Our target is the COX assembly mitochondrial protein from Triparma laevis.

Its sequence: MSSAADRKDTGRDGRLNYSNQAEHALRKELSEIAKTACKENSVALGDCARKEGILVVFKCRKEKDALNSCLNVFTNEKAFEEYKQKRALELSQK

The starting antibody Fv, with heavy (HC) and light (LC) chains each numbered sequentially: VH: QVQLQESGPGLVEPSGTLSLTCAVSGGSIEGSYSWTWVRQTPGTGLEWIGEIQDSGSTKYNPSLKSRVTISVDKSKNQFSLKLSSVIAADTAAYYCARGLLFFNPFDYWGQGTLVTVSS VL: DIQMTQSPSSLSASVGDRVSITCRASQNVGSRLNWYQQKPGKAPKLLINAASYLRSGVPSRVSGSGSGTDFTLTISSLQSEDFATYYCQQDFYYPLTFGQGTKVEIK

Here is the predicted structure of the unmutated complex.
């Protein structure tokens, strides 16, 4: 809860700017959120991997692509910028 | 596979407390989720009531603010809604829903339960 | 609070028609816009999140576009199962808010 957002600097008119350290921590937070959002895809890939064994690269491509597509929805650069903005808004309202 | 199911009284007296529970099955309530209540009336459409987040933090619709309490019981894999001092305008279908922390597409919903505030 | 305004409030269409529903946010919500379908007596069903990301199991004839304040849901060739009410919802600002809905009816 009080991790990366607590380390940001305040700006000229009370708006917050993020340090490199804070941005890295926010990317980690967003990555964890994405893993949660895409858990079903992750389980599906895991089930396929257990079934196919060493053939996972060839036999589970659909499941891998689905997981990567899902994760990208939440972690692409536009999503990260929106995440930073939303976290900054929440802190300004405290 | 994840399923949400609302339960609670369908009839509440004016000035009383509306109390609903949402049971989560097929998945754990723990994780980076926002556990959410939404209500719907023909007149006002869909209205977000509030959510409880993984940290225990709550966010409530300002239109309902002091009347709403959302809580979670992790041991029962359930979360709940209490809405106090109800009036006729609180008559609605009440849904529980699973959202994502900070970004709230609601990917699983309960079937909904009608709660009527008797006049 | 962010007001979400849908247009039209209702429309009549035939199977095979292309329909578009618009949603306007009163402030910039970036790409933080979700679309739901609701049939009578049922809970809403998530179709699209992040303005354009189609959920698993949703037919490819359904698509979403837009960013900022103006968003569009398009059904390229309407099918019988698409007659329903559609809602947009923003998830950038609290409180989260829904559009008033667009009812798609058989002509």
């Amino acid at each position: 809860m009080s991790s990366a957002a607590d380390r940001k600097d305040t700006g000229r008119d009370g708006r917050l700017n993020y340090s490199n350290q804070a941005e890295h921590a926010l990317r980690k937070e967003l990555s964890e959120i994405a893993k949660t959002a895409c858990k079903e895809n992750s389980v599906a890939l895991g089930d396929c991997a257990r079934k196919e064994g060493i053939l996972v690269v060839f036999k589970c491509r659909k499941e891998k692509d689905a997981l990567n597509s899902c994760l990208n929805v939440f972690t692409n650069e536009k999503a990260f910028e929106e995440y930073k903005q939303k976290r900054a808004l929440e802190l300004s309202q405290k | 596979q994840v399923q949400l199911q609302e339960s609670g009284p369908g009839l509440v007296e004016p000035s009383g407390t509306l109390s609903l529970t949402c049971a989560v099955s097929g998945g754990s309530i723990e994780g980076s989720y926002s556990w959410t209540w939404v209500r719907q009336t023909p007149g006002t459409g869909l209205e977000w009531i509030g959510e409880i987040q993984d940290s225990g933090s709550t966010k409530y619709n300002p239109s309902l603010k002091s009347r709403v309490t959302i809580s979670v019981d992790k041991s029962k894999n359930q979360f709940s809604l209490k809405l106090s001092s109800v009036i006729a305008a609180d008559t609605a279908a009440y849904y529980c829903a699973r959202g994502l922390l900070f970004f709230n597409p609601f990917d699983y919903w309960g079937q909904g339960t009608l709660v009527t505030v008797s006049s | 609070d962010i007001q979400m305004t849908q247009s039209p409030s209702s429309l009549s269409a035939s199977v095979g028609d292309r329909v578009s529903i618009t949603c306007r946010a009163s402030q910039n919500v970036g790409s933080r816009l979700n679309w739901y379908q609701q049939k009578p007596g049922k809970a809403p069903k998530l179709l699209i999140n992040a303005a354009s990301y189609l959920r698993s199991g949703v037919p490819s004839r359904v698509s979403g576009s837009g960013s900022g304040t103006d968003f569009t849901l398009t059904i390229s060739s309407l099918q019988s199962e698409d007659f329903a009410t559609y809602y947009c919802q923003q998830d950038f600002y609290y409180p989260l808010t829904f559009g008033q809905g667009t009812k798609v009816e058989i002509k």

Every structure and binding outcome you will hear about is computed, not measured.

We begin with LC Ser31 to Gly and LC Asn49 to Asp, and the thing to know is that together they weaken the predicted interaction. Ser31 rests against the target's Lys78 and hydrogen-bonds to its Glu82. Glycine, having no side chain, keeps only the backbone bond, and neighboring LC Arg32 loses its salt bridge to Glu82. Asp49 puts a charge beside the target's hydrophobic Val73, so either mutation could be responsible. The starting design remains the baseline.

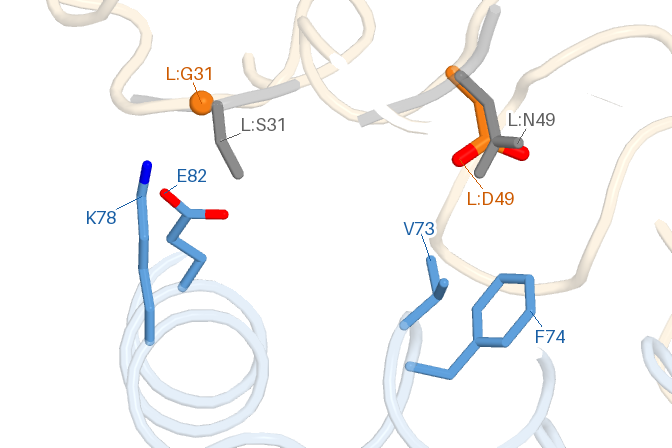
LC Ser31 to Gly and LC Asn49 to Asp near target Val73, Phe74, Lys78 and Glu82, with old side chains gray, new ones orange and target residues blue. These views use one predicted model apiece and draw its polar contacts as dashes; the text follows the consensus of the predictions, so the two can differ.

What is modeled next is HC Leu101 to Ile with LC Phe92 to Leu, and it appears to impair binding. Either residue at HC 101 only grazes the target's Ile33. The clearer change is in CDR-L3, where Phe92 lies against target Glu82, Gln85, Lys86 and Leu89. The smaller leucine hardly reaches them, which probably explains the loss.

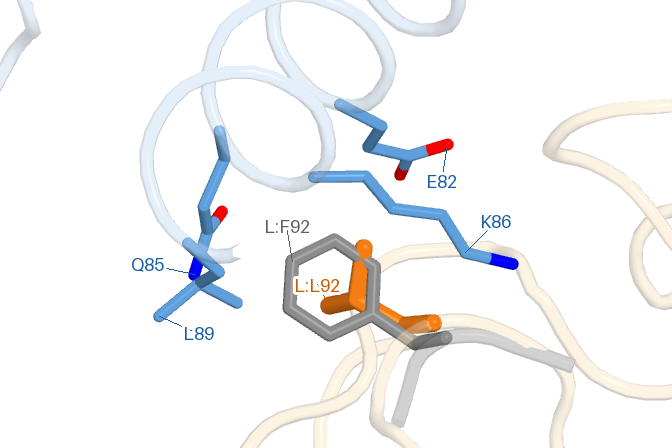
LC Phe92 to Leu beside target Glu82, Gln85, Lys86 and Leu89.

With LC Ala50 to Ile and LC Tyr94 to Leu, the predicted hold on the target is about unchanged. Isoleucine extends onto the target's Val73 and Phe74, while leucine gives up the tyrosine's close fit against target Lys86. A gain may be offsetting a loss. We keep the baseline.

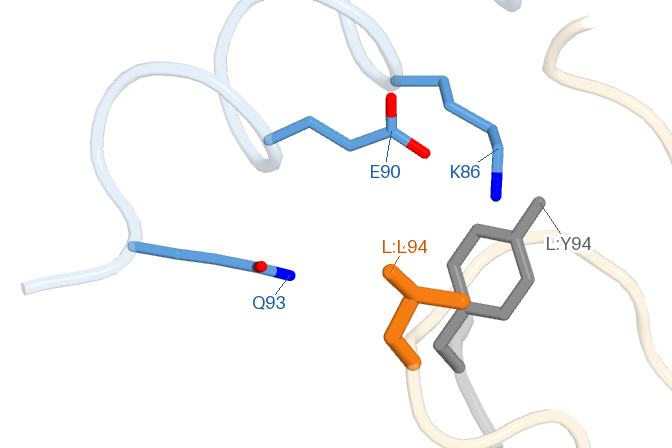
LC Tyr94 to Leu near target Lys86, Glu90 and Gln93.

Now take HC Tyr33 to Ser with LC Tyr53 to Val, a pair that weakens the computed interaction. Valine still meets the target's Val73, but serine is too short to cover target Thr36 as the ring does, and HC Ser32 slips off that threonine too. Uncovering Thr36 is a plausible cost.

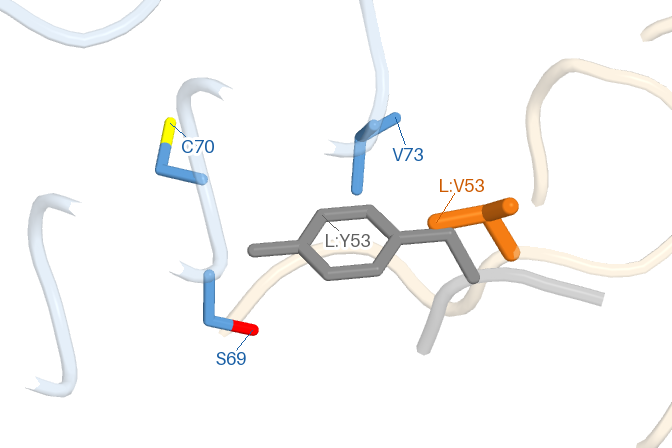
LC Tyr53 to Val beside target Ser69, Cys70 and Val73.

Here we model HC Phe102 to Glu with LC Tyr53 to Ile, and binding appears greatly impaired. Phe102, in CDR-H3, sits against the target's Tyr83, Arg87 and Glu90. Glutamate keeps the first two but brings a negative charge close to Glu90. I suspect repulsion, although LC 53 also loses its ring, even as it stays on target Val73.

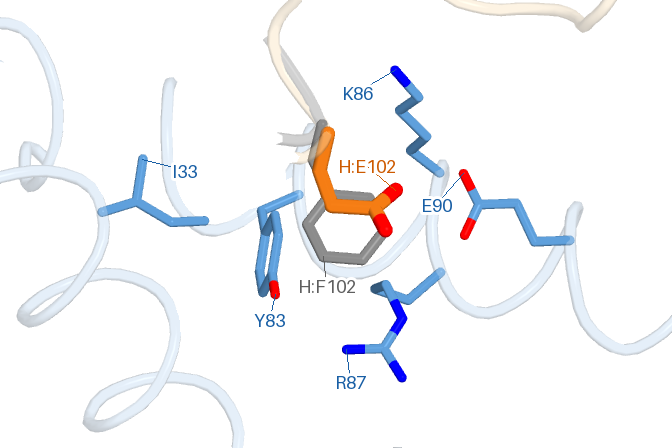
HC Phe102 to Glu among target Ile33, Tyr83, Lys86, Arg87 and Glu90.

With HC Ser32 to Thr, LC Phe92 to Trp and LC Tyr93 to Val, the modeled hold loosens. Threonine trades packing against the target's Ile33 and Thr36 for a hydrogen bond to Thr36. Tryptophan gains a backbone bond to target Lys86 but leaves Leu89, which Val93 still touches. The new bonds may not repay the lost packing.

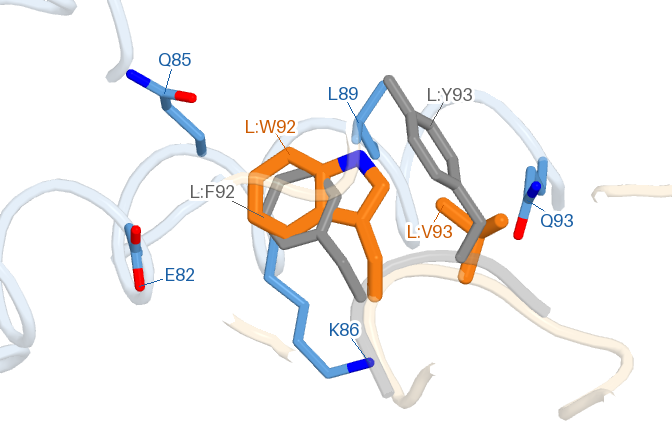
LC Phe92 to Trp and LC Tyr93 to Val near target Glu82, Gln85, Lys86 and Leu89.

The thing to know about HC Ser57 to Val with HC Tyr108 to Met is that it leaves the predicted interaction essentially alone. Neither residue at HC 57 engages the target. Methionine gives up the tyrosine's packing and hydrogen bond with target Glu40, so that contact looks dispensable here. The baseline stands.

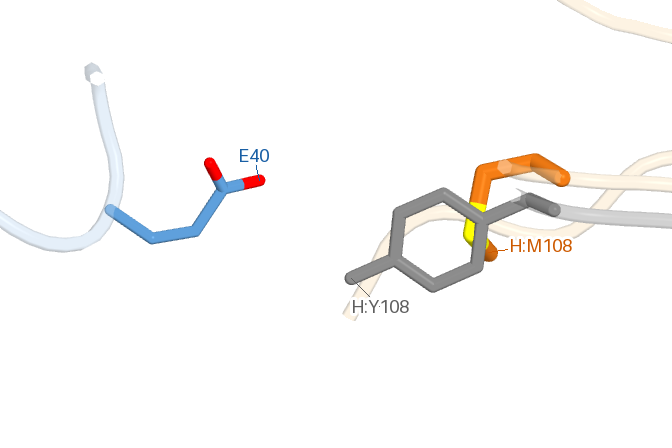
HC Tyr108 to Met near target Glu40.

Our next candidate combines HC Ser32 to Tyr, HC Gln53 to Arg and HC Phe102 to Tyr, and it appears to enhance binding in the model. Tyr32 spreads across the target's Glu32 as well as Ile33 and Thr36. Arg53 forms a salt bridge with target Glu90, where glutamine had no lasting contact. Tyr102 preserves the phenylalanine's contacts. Broader packing and complementary charge could both help, but we cannot divide the credit. This becomes the baseline.

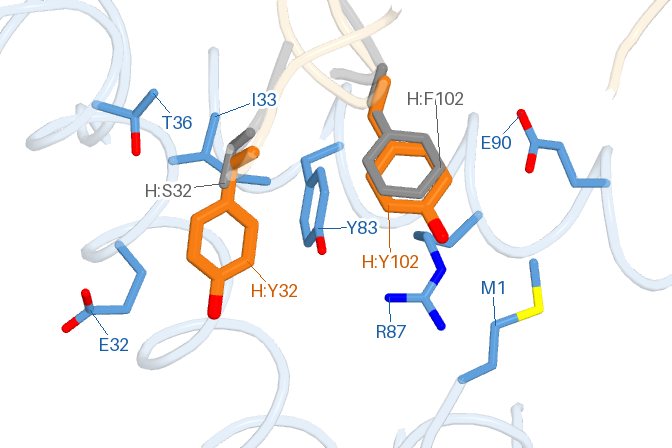
HC Phe102 to Tyr and HC Ser32 to Tyr with target Glu32, Ile33, Thr36, Tyr83, Arg87 and Glu90.

With HC Lys59 to Asn and HC Leu100 to Tyr, the predicted hold tightens. Position 59 only brushes the target's Glu90, before and after. Tyr100 keeps target Thr36 and Ala37 but drops Ile33 and Phe74. Meanwhile HC Leu101 settles onto Ile33, and HC Arg98 forms a salt bridge to target Glu40. The mutated residues' own contacts don't explain the gain; perhaps the loop seats better. We carry both mutations forward.

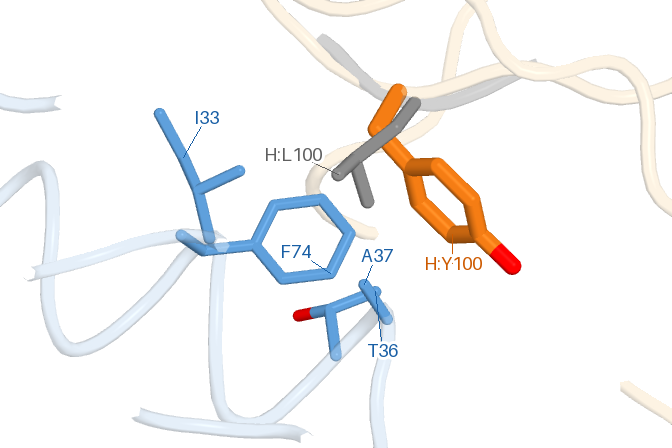
HC Leu100 to Tyr near target Ile33, Thr36, Ala37 and Phe74.

Then come HC Pro105 to Met and LC Tyr93 to Ser, which strengthen the computed interaction. Proline has no stable contact, whereas the long, flexible methionine reaches the target's Phe74. Serine largely lets go of target Leu89. HC Asn59 and HC Tyr102 now hydrogen-bond to target Glu90, and HC Asn104 to Lys86, although the salt bridges from HC Arg98 and LC Arg32 disappear. The new packing and bonds seem to outweigh those losses. This is our new baseline.

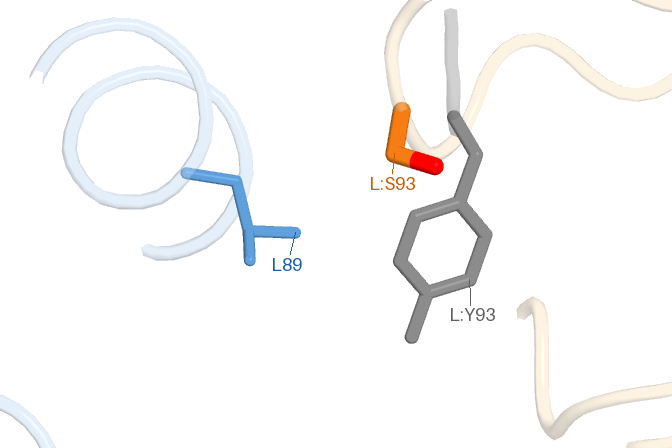
LC Tyr93 to Ser beside target Leu89.

What we model now is HC Arg53 to Asn, HC Phe103 to Val and LC Asp91 to Glu, and it appears to impair binding. Asparagine forfeits the salt bridge to the target's Glu90. Valine keeps target Ile33 and Phe74 but cannot span to Leu30 and Tyr83 as phenylalanine does. Glu91 retains the backbone bond to target Lys86, so the heavy-chain mutations are the likelier causes.

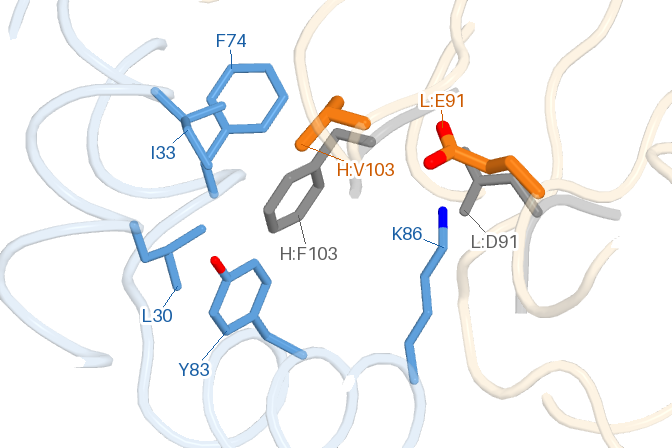
HC Phe103 to Val and LC Asp91 to Glu with target Leu30, Ile33, Phe74, Tyr83 and Lys86.

With HC Tyr32 to His and LC Tyr53 to Ile, the predicted hold loosens sharply. Histidine touches the same target residues as tyrosine. LC Tyr53, however, by now covers the target's Ser69, Cys70 and Val73, and isoleucine keeps only Val73. Hydrogen bonds to target Glu90 and Glu40 go as well. Every candidate that removes this LC ring fares worse, which suggests it matters, though it never changes alone.

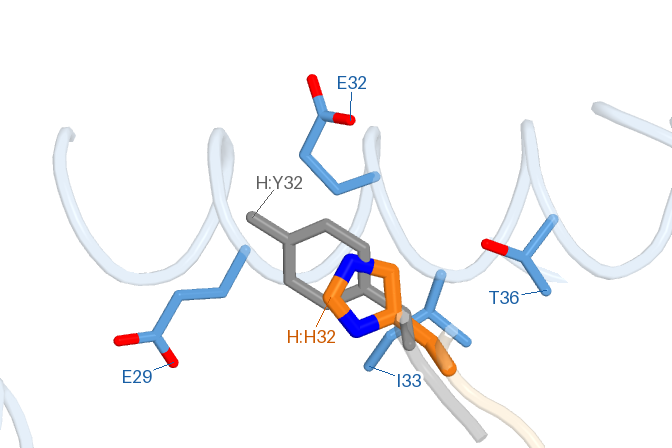
HC Tyr32 to His beside target Glu29, Glu32, Ile33 and Thr36.

Consider two reversions, HC Tyr100 to Leu and HC Tyr102 to Phe: they greatly weaken the modeled interaction. Leucine regains the target's Ile33 and Phe74, but HC Leu101 comes off Ile33. Phenylalanine lacks the hydroxyl that bonds to target Glu90, and HC Asn59 loses its bond there too. Disrupting that polar network probably contributes.

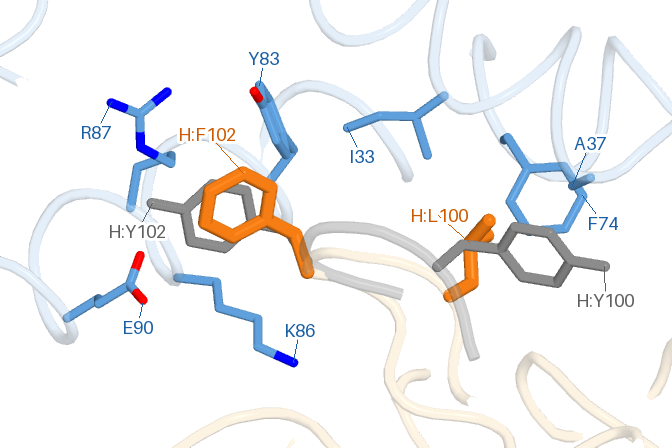
HC Tyr102 to Phe and HC Tyr100 to Leu with target Ile33, Ala37, Phe74, Tyr83, Lys86, Arg87 and Glu90.

When we model HC Tyr100 to Leu with HC Met105 to Tyr, binding appears impaired. Tyr105 still meets the target's Phe74, and leucine again touches more of the target than Tyr100. Yet HC Leu101 again leaves target Ile33, and HC Asn59 releases Glu90. Tyr100 may matter through how it positions other residues.

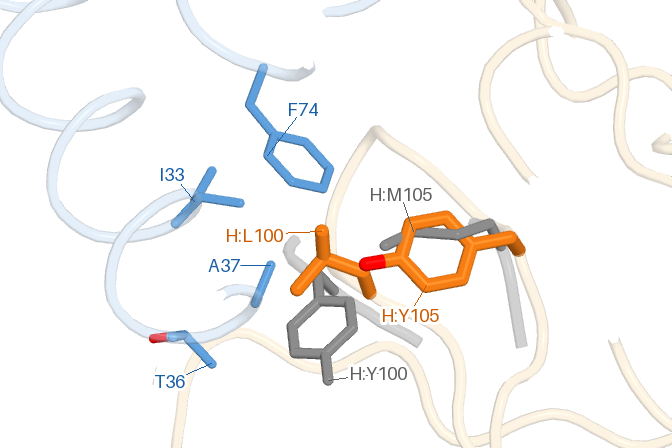
HC Tyr100 to Leu and HC Met105 to Tyr near target Ile33, Thr36, Ala37 and Phe74.

With HC Tyr33 to Asn and HC Tyr100 to Leu, the computed hold loosens greatly. Leucine adds the target's Ile33, but asparagine scarcely reaches Thr36, and HC Tyr32 shifts off it. The bonds from HC Asn59 to target Glu90 and HC Asn104 to Lys86 also vanish. As with serine earlier, a small polar residue at HC 33 seems a poor substitute for the ring.

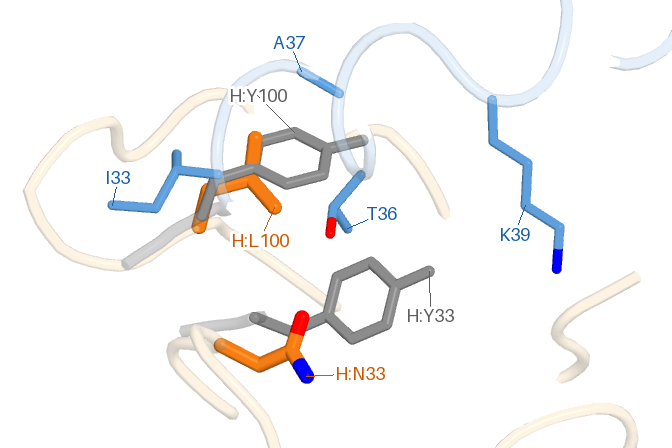
HC Tyr33 to Asn and HC Tyr100 to Leu near target Ile33, Thr36, Ala37 and Lys39.

The best design, then, carries HC Tyr32, Arg53, Asn59, Tyr100, Tyr102 and Met105, plus LC Ser93. It has a confidently modeled interface and is predicted to bind far better than the start.

Here is its sequence: VH: QVQLQESGPGLVEPSGTLSLTCAVSGGSIEGYYSWTWVRQTPGTGLEWIGEIRDSGSTNYNPSLKSRVTISVDKSKNQFSLKLSSVIAADTAAYYCARGYLYFNMFDYWGQGTLVTVSS VL: DIQMTQSPSSLSASVGDRVSITCRASQNVGSRLNWYQQKPGKAPKLLINAASYLRSGVPSRVSGSGSGTDFTLTISSLQSEDFATYYCQQDFSYPLTFGQGTKVEIK

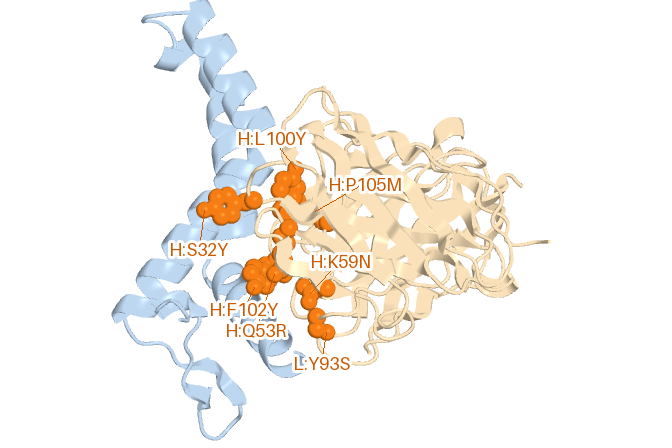
The final complex, with the target pale blue, the binder pale orange and side chains that differ from the start as orange spheres.

So what does this target want? Remembering that the mutations came in groups, the predictions favor large, mostly aromatic side chains against its helices. That means tyrosines at HC 32, 33 and 100 along the target's stretch from Glu32 to Ala37, and HC Phe103 and Met105 on the hydrophobic patch around its Phe74. It also means LC Tyr53 over target Val73, and LC Phe92 against Gln85 and Leu89.

Around the target's Glu90, they favor a positive charge and hydrogen-bond donors: HC Arg53, Asn59 and Tyr102. Target Lys86 takes hydrogen bonds from both chains, and target Glu82 pairs with LC Ser31. HC 108 and LC 93 seem more forgiving.

The predictions argue against an acidic side chain at HC 102, against shrinking the central aromatic residues, and against returning to leucine at HC 100, even though it touches more of the target.